The target is the mRNA interferase HigB from Acidithiobacillus: MRVIAVSMLRDFWKLHPSAELPLRAWYGEVVNATWTQPADIKAQYPSAGVLKNRRVVFNIKGNDYRLIVAVSYKLQIIYVKFAGTHKDYDAVDADTVDIS

The starting binder is an antibody Fv: VH: EVQLVQSGAEVKKPGESLKISCKGSGYTSTVFNIGWVRQMPGKGLEWMGIIIAVDGYTRYSPSFQGQVTISADKSITTAYLQWSSLKASDTAMYYCARVSTRGGILLDYWGQGTLVTVSS VL: DIVMTQTPLSSPVTLGQPASISCRSSQSLVGSSGTSYLSWLQQRPGQPPRLLIYKASNRASGVPDRFSGSGAGTDFTLKISRVEAEDVGVYYCMQGLDGHITFGGGTKVEIK

Backbone model:
Amino acid sequence: MRVIAVSMLRDFWKLHPSAELPLRAWYGEVVNATWTQPADIKAQYPSAGVLKNRRVVFNIKGNDYRLIVAVSYKLQIIYVKFAGTHKDYDAVDADTVDIS
Amino acid sequence: EVQLVQSGAEVKKPGESLKISCKGSGYTSTVFNIGWVRQMPGKGLEWMGIIIAVDGYTRYSPSFQGQVTISADKSITTAYLQWSSLKASDTAMYYCARVSTRGGILLDYWGQGTLVTVSS
Amino acid sequence: DIVMTQTPLSSPVTLGQPASISCRSSQSLVGSSGTSYLSWLQQRPGQPPRLLIYKASNRASGVPDRFSGSGAGTDFTLKISRVEAEDVGVYYCMQGLDGHITFGGGTKVEIK
């Protein structure tokens, strides 16, 4: 699947260097994935949360970071909507947040 | 089942070049995040570095920066460790391992190892 | 670099008796969530290492329940409740908090 925009991941790990390798690893898995439904994501990422509005929240580096994306299964595109710490995530509406 | 299969043992002379491989198989998804670990005879484990194969990003341990080259060919799910000029002190077992980041940073699957012997 | 210090260097054990291995890190291994990111590896003679424990106390798939990990922050322990012949080998603690992995020096478990 294609990821838009990778620059949000880079901006995040500039502020949180311990996220760089985990986010690069996540990116590598996603660009090679061909998910067609939320169940495919849950099979590969059991700890991922399926949200409203075709969104998914991923745990990055164990429990430390949250990554929220919107998924277009038809277009095979992942839209990055939020990256933050566990605390930052608790302060946003995961179904609507968009920091792009 | 995820498996990492490394190239066979090597016997080399000082000054020779060498490239060893680590091929992944048995995936439902691609495993492109490979780390390399050295174990000198009778010694512990030493981290050498990682490659994220999707973009070729590498990060080396300071002790190995400029000493080896880590690379990958994602089309065949293979990572490589390469020396331009071997030294007798490079005699060791070399392991590849899959780097997983879901439970922290983990080495969750390991290759069988490649023994490299460098002697005159 | 985060230095990992293991004790003891060698642990000769009678079959069926417990073994305990200590690991201390030079820095806290606690992430922003409060999780301690410490792993334990086992290397049997002539074999590659294998993952035993991650996140200080989680057993990897297929690891017998006689293996348990404990500790947080900088001080960690691996316990084998009843040592079996197949448990002979070297045990390493490992961390990768910022993606630069470092290993402990290893603890050799052997049957006396």
């Amino acid at each position: 699947m294609r990821v838009i925009a990778v620059s949000m991941l880079r901006d995040f790990w500039k502020l949180h260097p311990s996220a760089e390798l985990p986010l690069r690893a996540w990116y590598g898995e996603v660009v090679n994935a061909t998910w067609t439904q939320p169940a495919d994501i849950k099979a590969q990422y059991p700890s991922a949360g399926v949200l409203k509005n075709r969104r998914v929240v991923f745990n990055i580096k164990g429990n430390d970071y949250r990554l929220i994306v919107a998924v277009s299964y038809k277009l095979q595109i992942i839209y990055v909507k939020f990256a933050g710490t566990h605390k930052d995530y608790d302060a946003v509406d995961a179904d609507t947040v968009d920091i792009s | 089942e995820v498996q990492l299969v490394q190239s066979g043992a090597e016997v080399k002379k000082p000054g020779e070049s060498l490239k060893i491989s680590c091929k992944g198989s048995g995936y439902t998804s691609t495993v492109f995040n490979i780390g390399w670990v050295r174990q000198m005879p009778g010694k512990g484990l030493e981290w050498m570095g990682i490659i994220i194969a999707v973009d070729g990003y590498t990060r080396y341990s300071p002790s190995f920066q400029g000493q080896v080259t880590i690379s990958a060919d994602k089309s065949i799910t293979t990572a490589y460790l390469q020396w331009s000029s071997l030294k007798a002190s490079d005699t060791a077992m070399y392991y590849c391992a899959r780097v997983s980041t879901r439970g922290g940073i983990l080495l969750d699957y390991w290759g069988q190892g490649t023994l490299v012997t460098v002697s005159s | 670099d985060i230095v990992m210090t293991q004790t003891p260097l060698s642990s000769p054990v009678t079959l069926g008796q417990p073994a305990s291995i200590s690991c201390r890190s030079s820095q806290s291994l606690v992430g922003s969530s409060g999780t301690s990111y410490l792993s334990w590896l086992q290397q049997r003679p002539g074999q590659p290492p294998r993952l035993l424990i991650y996140k200080a106390s989680n057993r990897a798939s297929g690891v017998p329940d006689r293996f348990s990990g404990s500790g947080a922050g900088t001080d960690f322990t691996l316990k084998i409740s009843r040592v079996e012949a197949e448990d002979v080998g070297v045990y390493y603690c490992m961390q990768g908090l910022d993606g630069h992995i470092t290993f402990g020096g290893g603890t050799k478990v052997e049957i006396k």

The site has two main parts. A helical face of the target, from Glu20 to Asn32, meets the heavy chain, while a target loop, Lys61 to Asp64, mostly meets the light chain. Numbering runs sequentially along each chain and follows no antibody scheme. However plausible they look, all structures and binding effects here are predicted, not measured. Each variant is built on the running best, initially the starting design.

Q: Heavy-chain Ile52, in CDR-H2, rests against target Arg24. After I52V, is the binder predicted to attach better than before?

A: No, less well. The model cannot place this variant reliably, so its contacts are unknown. Valine is one carbon smaller and may fall short of the arginine's hydrocarbon stem.

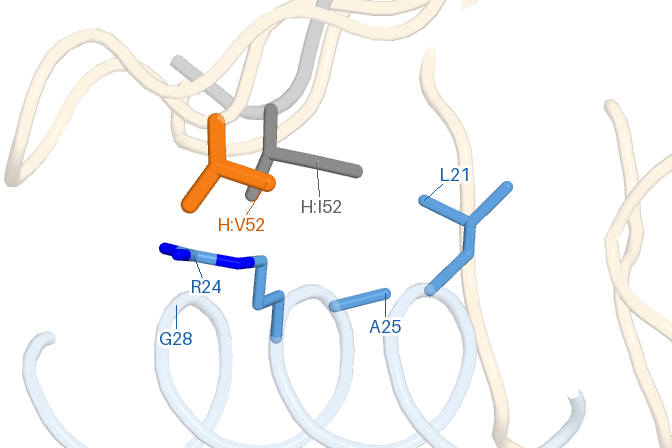
Heavy-chain I52V, with the old side chain in gray, the new one in orange, and target Leu21, Arg24, Ala25 and Gly28 in blue. Here and below, any dashes link polar atoms that lie close in one sampled model; a bond that most other predictions lack is treated as absent in the text.

Q: Light-chain Tyr37, in CDR-L1, lies against target Lys61, Gly62 and Asp64, hydrogen-bonding to Asp64 and the backbones of Lys61 and Asn63. Would Y37N be expected to bind less well than the running best?

A: Yes, less well, and no dependable pose emerges. Asparagine can form hydrogen bonds, but probably lacks the reach and broad surface to engage this loop.

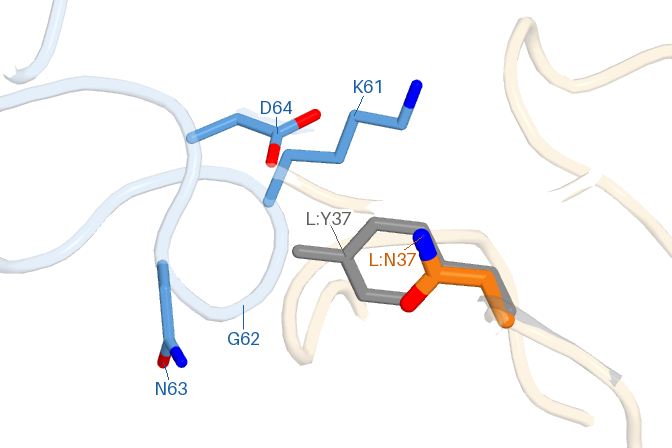
Light-chain Y37N, laid onto the earlier design's pose, with target Lys61 to Asp64.

Q: Light-chain Ser32, in CDR-L1, makes backbone-mediated hydrogen bonds with target Asp64. Which direction does predicted affinity move with S32E?

A: Upward, so S32E is carried forward. The glutamate's backbone still bonds to target Asp64, and the residue now lies against Asp64, Tyr65 and Thr85. The added contact may outweigh the cost of bringing two acids together.

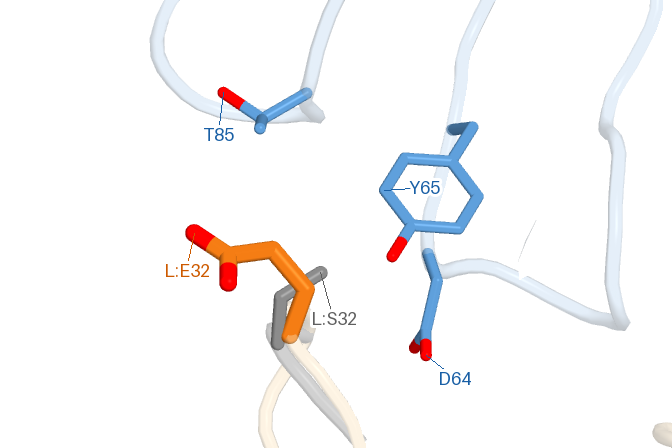
Light-chain S32E with target Asp64, Tyr65 and Thr85.

Q: Heavy-chain Asp55, in CDR-H2, forms a salt bridge with target Arg24. Does the modelled binder attach better after D55R?

A: No, far less well, and its placement is uncertain. A likely reason is that a bulky positive side chain now faces another positive charge, turning attraction into repulsion.

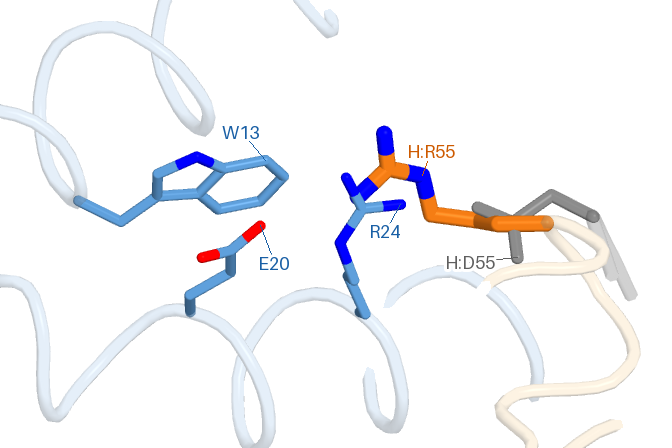
Heavy-chain D55R, laid onto the earlier design's pose, with target Trp13, Glu20 and Arg24.

Q: Heavy-chain Ser29, in CDR-H1, only grazes target Glu29 and Gln44. Would S29H be predicted to bind less well than the running best?

A: No, about as well. Histidine finds no lasting partner on the target, so little seems gained or lost. Serine stays.

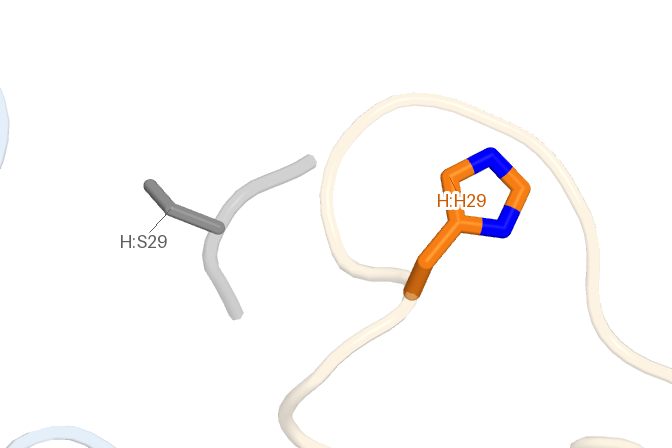
Heavy-chain S29H, with the old binder laid onto the new pose and no target residue near enough to draw.

Q: Heavy-chain Thr101, in CDR-H3, sits against target Pro22 and Ala25. Which way does computed affinity move with T101A?

A: Downward. Alanine keeps target Pro22 and shows a backbone hydrogen bond with Gly62, but loses Ala25. Several contacts shift elsewhere, including gains with target Ala25, Tyr27 and Asn63. These apparently cannot replace threonine's fit against the helix.

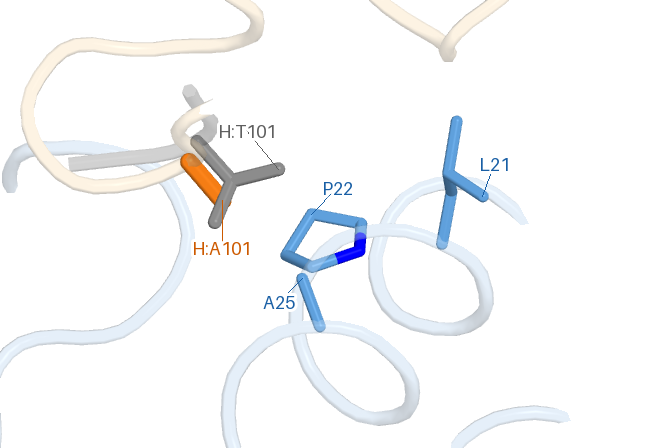
Heavy-chain T101A with target Leu21, Pro22 and Ala25.

Q: Heavy-chain Val31, in CDR-H1, contacts target Gly28 and Glu29. Is the binder expected to attach better after V31I?

A: No, about as before, and valine stays. Isoleucine holds no consistent contact, and heavy-chain Arg102 loses its salt bridge to target Glu29 and its contact with Tyr45. Light-chain Thr35 gains a hydrogen bond to target Asn63, but the contacts do not readily explain the tie.

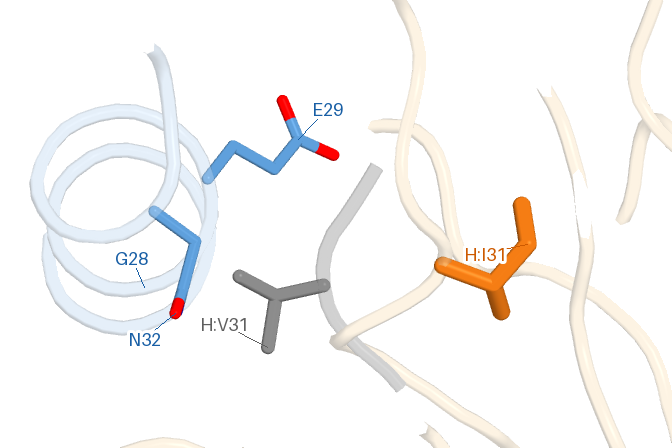
Heavy-chain V31I with target Gly28, Glu29 and Asn32.

Q: Heavy-chain Thr30, in CDR-H1, just brushes target Glu29 and Gln44. Would T30Q bind less well in the model?

A: No, about as well, so threonine remains. Glutamine settles against target Glu29 while light-chain Glu32 loses touch with target Thr85, perhaps an even trade.

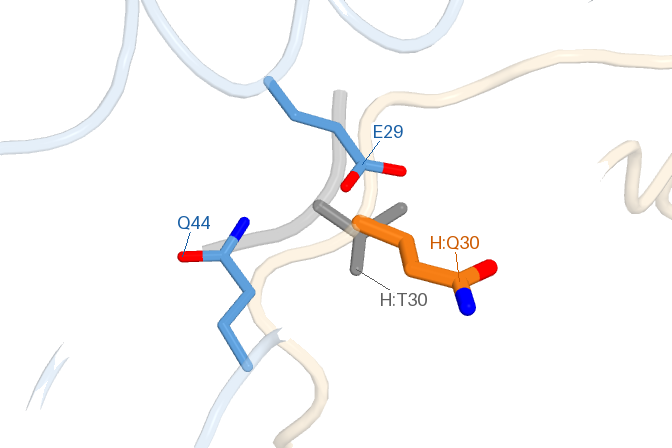
Heavy-chain T30Q with target Glu29 and Gln44.

Q: Heavy-chain Gly103, in CDR-H3, makes only glancing contact with target Gly62. Where does predicted affinity go with G103E?

A: Sharply upward, and G103E joins the running best. The contacts do not explain it: glutamate hardly meets target Gly62 either, and light-chain Tyr37 loses its bond to the backbone of target Asn63. Glycine is unusually flexible, so replacing it may steady CDR-H3.

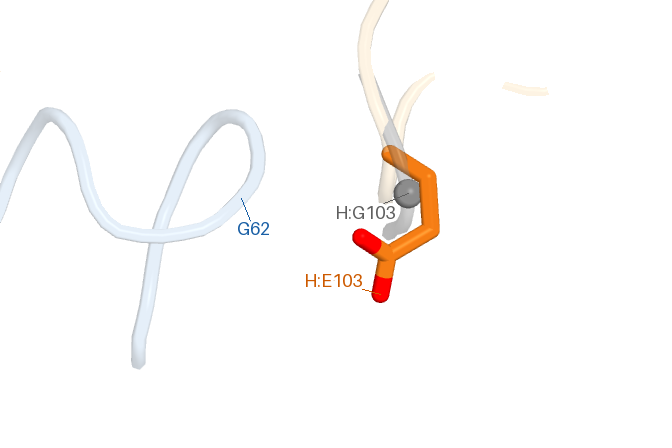
Heavy-chain G103E with target Gly62.

Q: Heavy-chain Glu103 now skims target Gly62. After E103Q removes its charge, is the binder predicted to attach better?

A: No, about as before, with the same faint contact. This suggests that the earlier gain comes from replacing glycine and does not need a negative charge. Glutamate is kept.

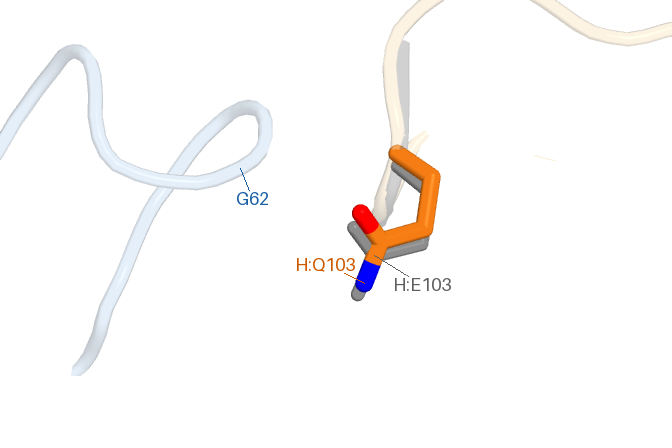
Heavy-chain E103Q with target Gly62.

Q: Light-chain Gly31, in CDR-L1, scarcely reaches target Asp64. Would G31N be expected to bind less well than the running best?

A: Yes, far less well. Asparagine hydrogen-bonds to target Ser18 and Asp64 and presses against the latter. However, light-chain Glu32 loses its backbone bond to target Asp64 and its contact with Asp64 and Tyr65. The new side chain seems to dislodge a more useful neighbour.

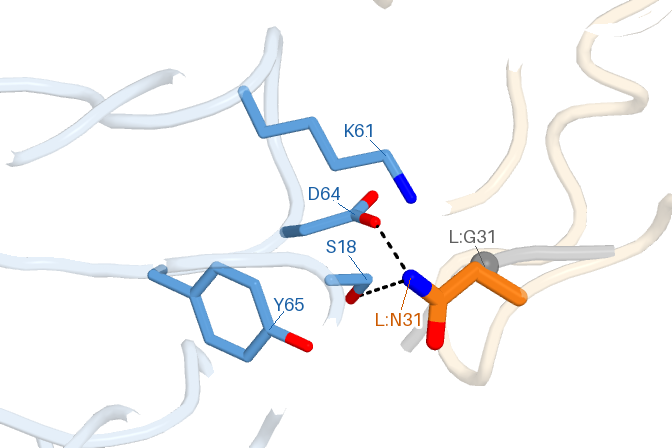
Light-chain G31N with target Ser18, Lys61, Asp64 and Tyr65.

Q: In the running best, heavy-chain Ser29 hydrogen-bonds through its backbone to target Gln44. Which direction does computed affinity move with S29R?

A: It stays about level, and serine is retained. Arginine keeps that bond, leans on target Gln44 and bonds to the backbone of Ala43. With histidine also neutral here, the side chain probably matters little.

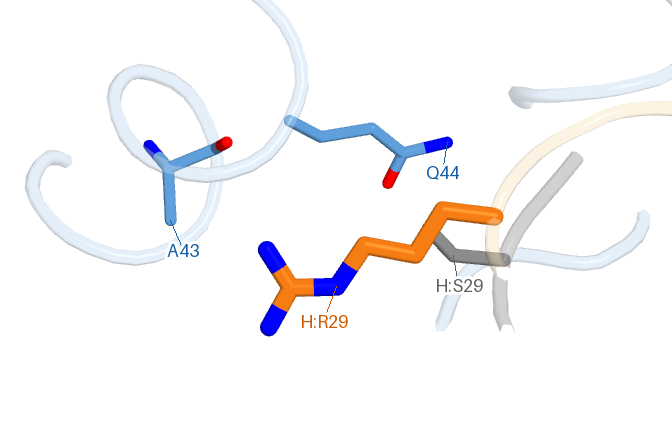
Heavy-chain S29R with target Ala43 and Gln44.

Q: Light-chain Tyr37 still lies against target Lys61 and Asp64, bonding to Asp64 and the Lys61 backbone. Does Y37L improve predicted attachment?

A: No, it weakens it greatly. Leucine touches target Lys61 but makes neither hydrogen bond, and light-chain Glu32 loses target Thr85. Since asparagine also falls short, this position appears to need both tyrosine's ring and its hydroxyl.

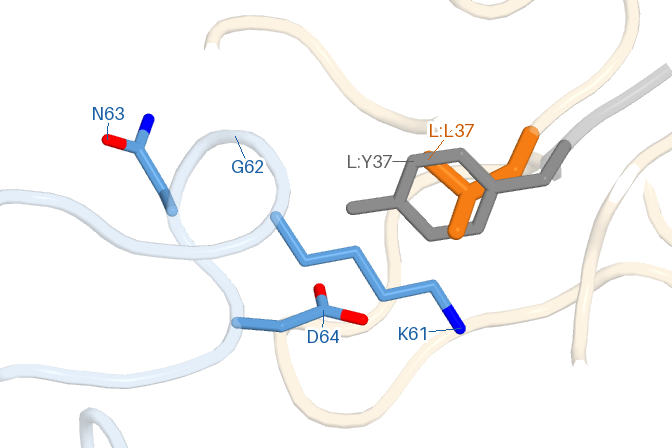
Light-chain Y37L with target Lys61 to Asp64.

Q: Light-chain Ser33, in CDR-L1, touches target Asn63 and Asp64, bonding to Asp64 through backbone and side chain. Would S33Y bind less well in the model?

A: No, about as well. Tyrosine keeps the backbone bond and the contact with target Asn63. It also reaches target His86, which may offset the lost side-chain bond. Serine stays.

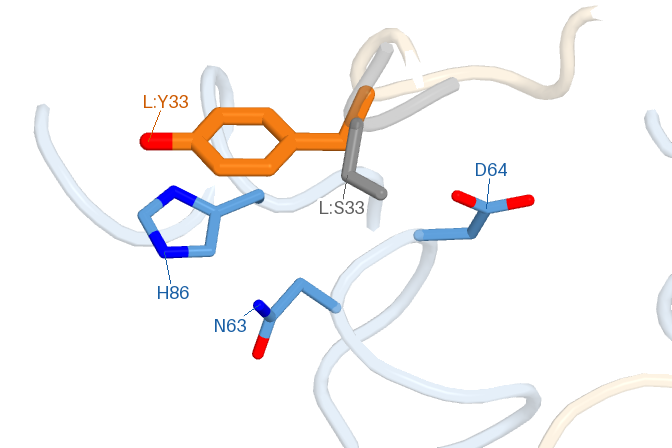
Light-chain S33Y with target Asn63, Asp64 and His86.

Q: Heavy-chain Asn33, in CDR-H1, has only marginal contact with target Ala25. Which way does predicted affinity move with N33F?

A: Upward, and N33F is carried forward. The ring covers target Leu21 and Ala25, while heavy-chain Ser29 and Val31 gain contact with target Gln44 and Ala25, respectively. Burying this nonpolar patch probably drives the gain. Heavy-chain Asp55 loses its salt bridge to target Arg24, so that bridge appears dispensable.

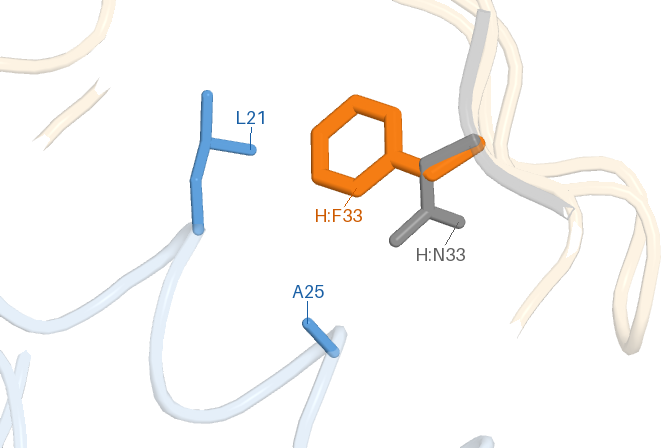
Heavy-chain N33F with target Leu21 and Ala25.

Q: Light-chain Leu97, in CDR-L3, hydrogen-bonds through its backbone to target Lys61. Is the binder expected to attach better after L97Y?

A: No, about as before, so leucine remains. Tyrosine loses that bond and only grazes target Ser18 and Lys61. Meanwhile, heavy-chain Ser29 leaves target Gln44 for Glu29, and heavy-chain Thr30 engages target Glu29 and Asn32, possibly compensating.

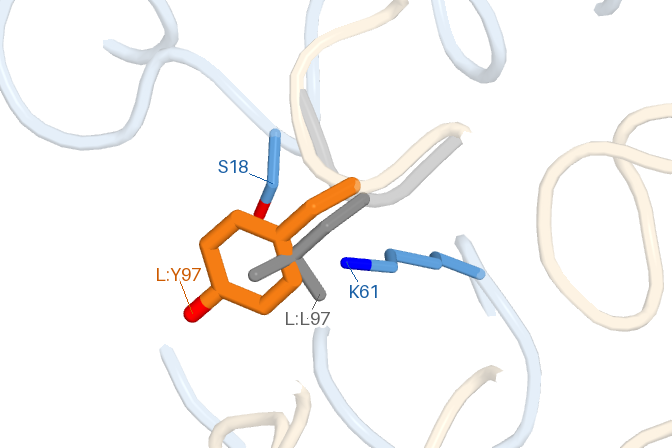
Light-chain L97Y with target Ser18 and Lys61.

Q: Heavy-chain Ile105, in CDR-H3, rests on target Leu21. Would I105L be predicted to bind less well than the running best?

A: No, about as well. Leucine meets the same residue, although some CDR-H1 contacts rearrange. Either hydrophobic shape seems to serve, and isoleucine is kept.

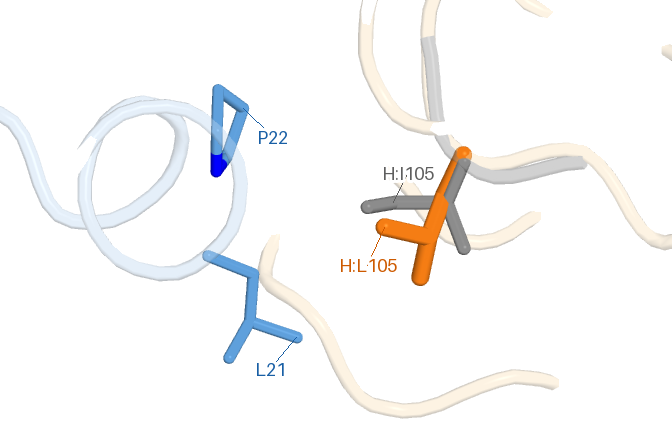
Heavy-chain I105L with target Leu21 and Pro22.

Q: Light-chain Gly99, in CDR-L3, lies just within reach of target Leu21. Where does computed affinity go with G99L?

A: Steeply downward. Leucine does contact target Leu21, and other contacts form with target Glu20, Leu21 and Glu29. But heavy-chain Ser29 loses target Gln44, and heavy-chain Val54 loses target Gly28. These exchanges hardly explain so large a drop; the added bulk may distort CDR-L3 or shift how the antibody sits.

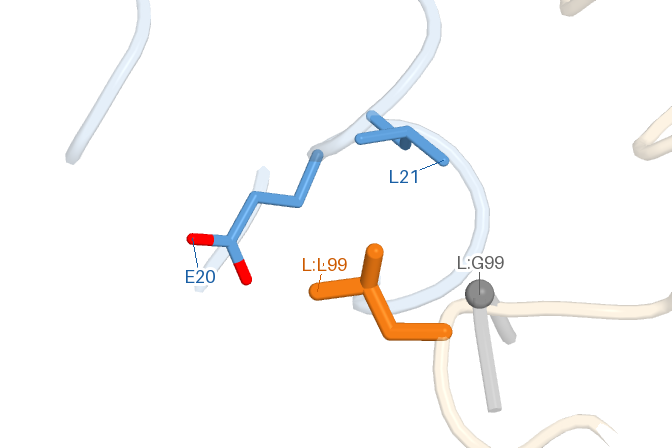
Light-chain G99L with target Glu20 and Leu21.

The best design of the series combines light-chain S32E with heavy-chain G103E and N33F, and is predicted to bind far better than the start.

Its sequence is: VH: EVQLVQSGAEVKKPGESLKISCKGSGYTSTVFFIGWVRQMPGKGLEWMGIIIAVDGYTRYSPSFQGQVTISADKSITTAYLQWSSLKASDTAMYYCARVSTREGILLDYWGQGTLVTVSS VL: DIVMTQTPLSSPVTLGQPASISCRSSQSLVGESGTSYLSWLQQRPGQPPRLLIYKASNRASGVPDRFSGSGAGTDFTLKISRVEAEDVGVYYCMQGLDGHITFGGGTKVEIK

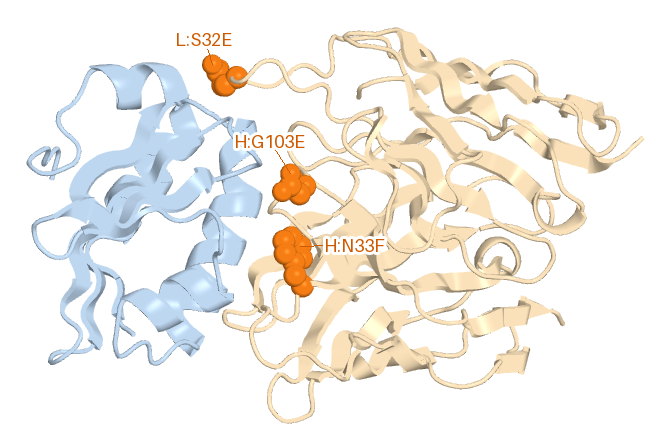
The final complex, with the target in pale blue, the binder in pale orange, and side chains that differ from the start as orange spheres.

What, then, does this target want? On its helical face, the predictions favor nonpolar cover from the heavy chain: Phe33 over target Leu21 and Ala25, isoleucine or leucine at 105 beside target Leu21, Ile52 against target Arg24, and Thr101 against target Pro22 and Ala25. Heavy-chain Arg59 and Arg102 form modelled salt bridges with target Glu20 and Glu29, though no variant tests them. At heavy-chain 103, glutamate or glutamine is favored over glycine despite minimal contact.

Around the target loop, the predictions favor light-chain Tyr37 for its ring and hydrogen bonds, light-chain Glu32 for its reach to target Tyr65 and Thr85, and a CDR-L1 backbone positioned to bond with target Asp64. The mutations tried at heavy-chain 29, 30 and 31 and light-chain 33 and 97 make little difference.

The predictions disfavor trimming heavy-chain 52 or 101, replacing light-chain Tyr37, or placing arginine at heavy-chain 55 opposite target Arg24. They also favor keeping glycine at light-chain 31 and 99, where the larger residues tried make new contacts yet greatly weaken predicted binding.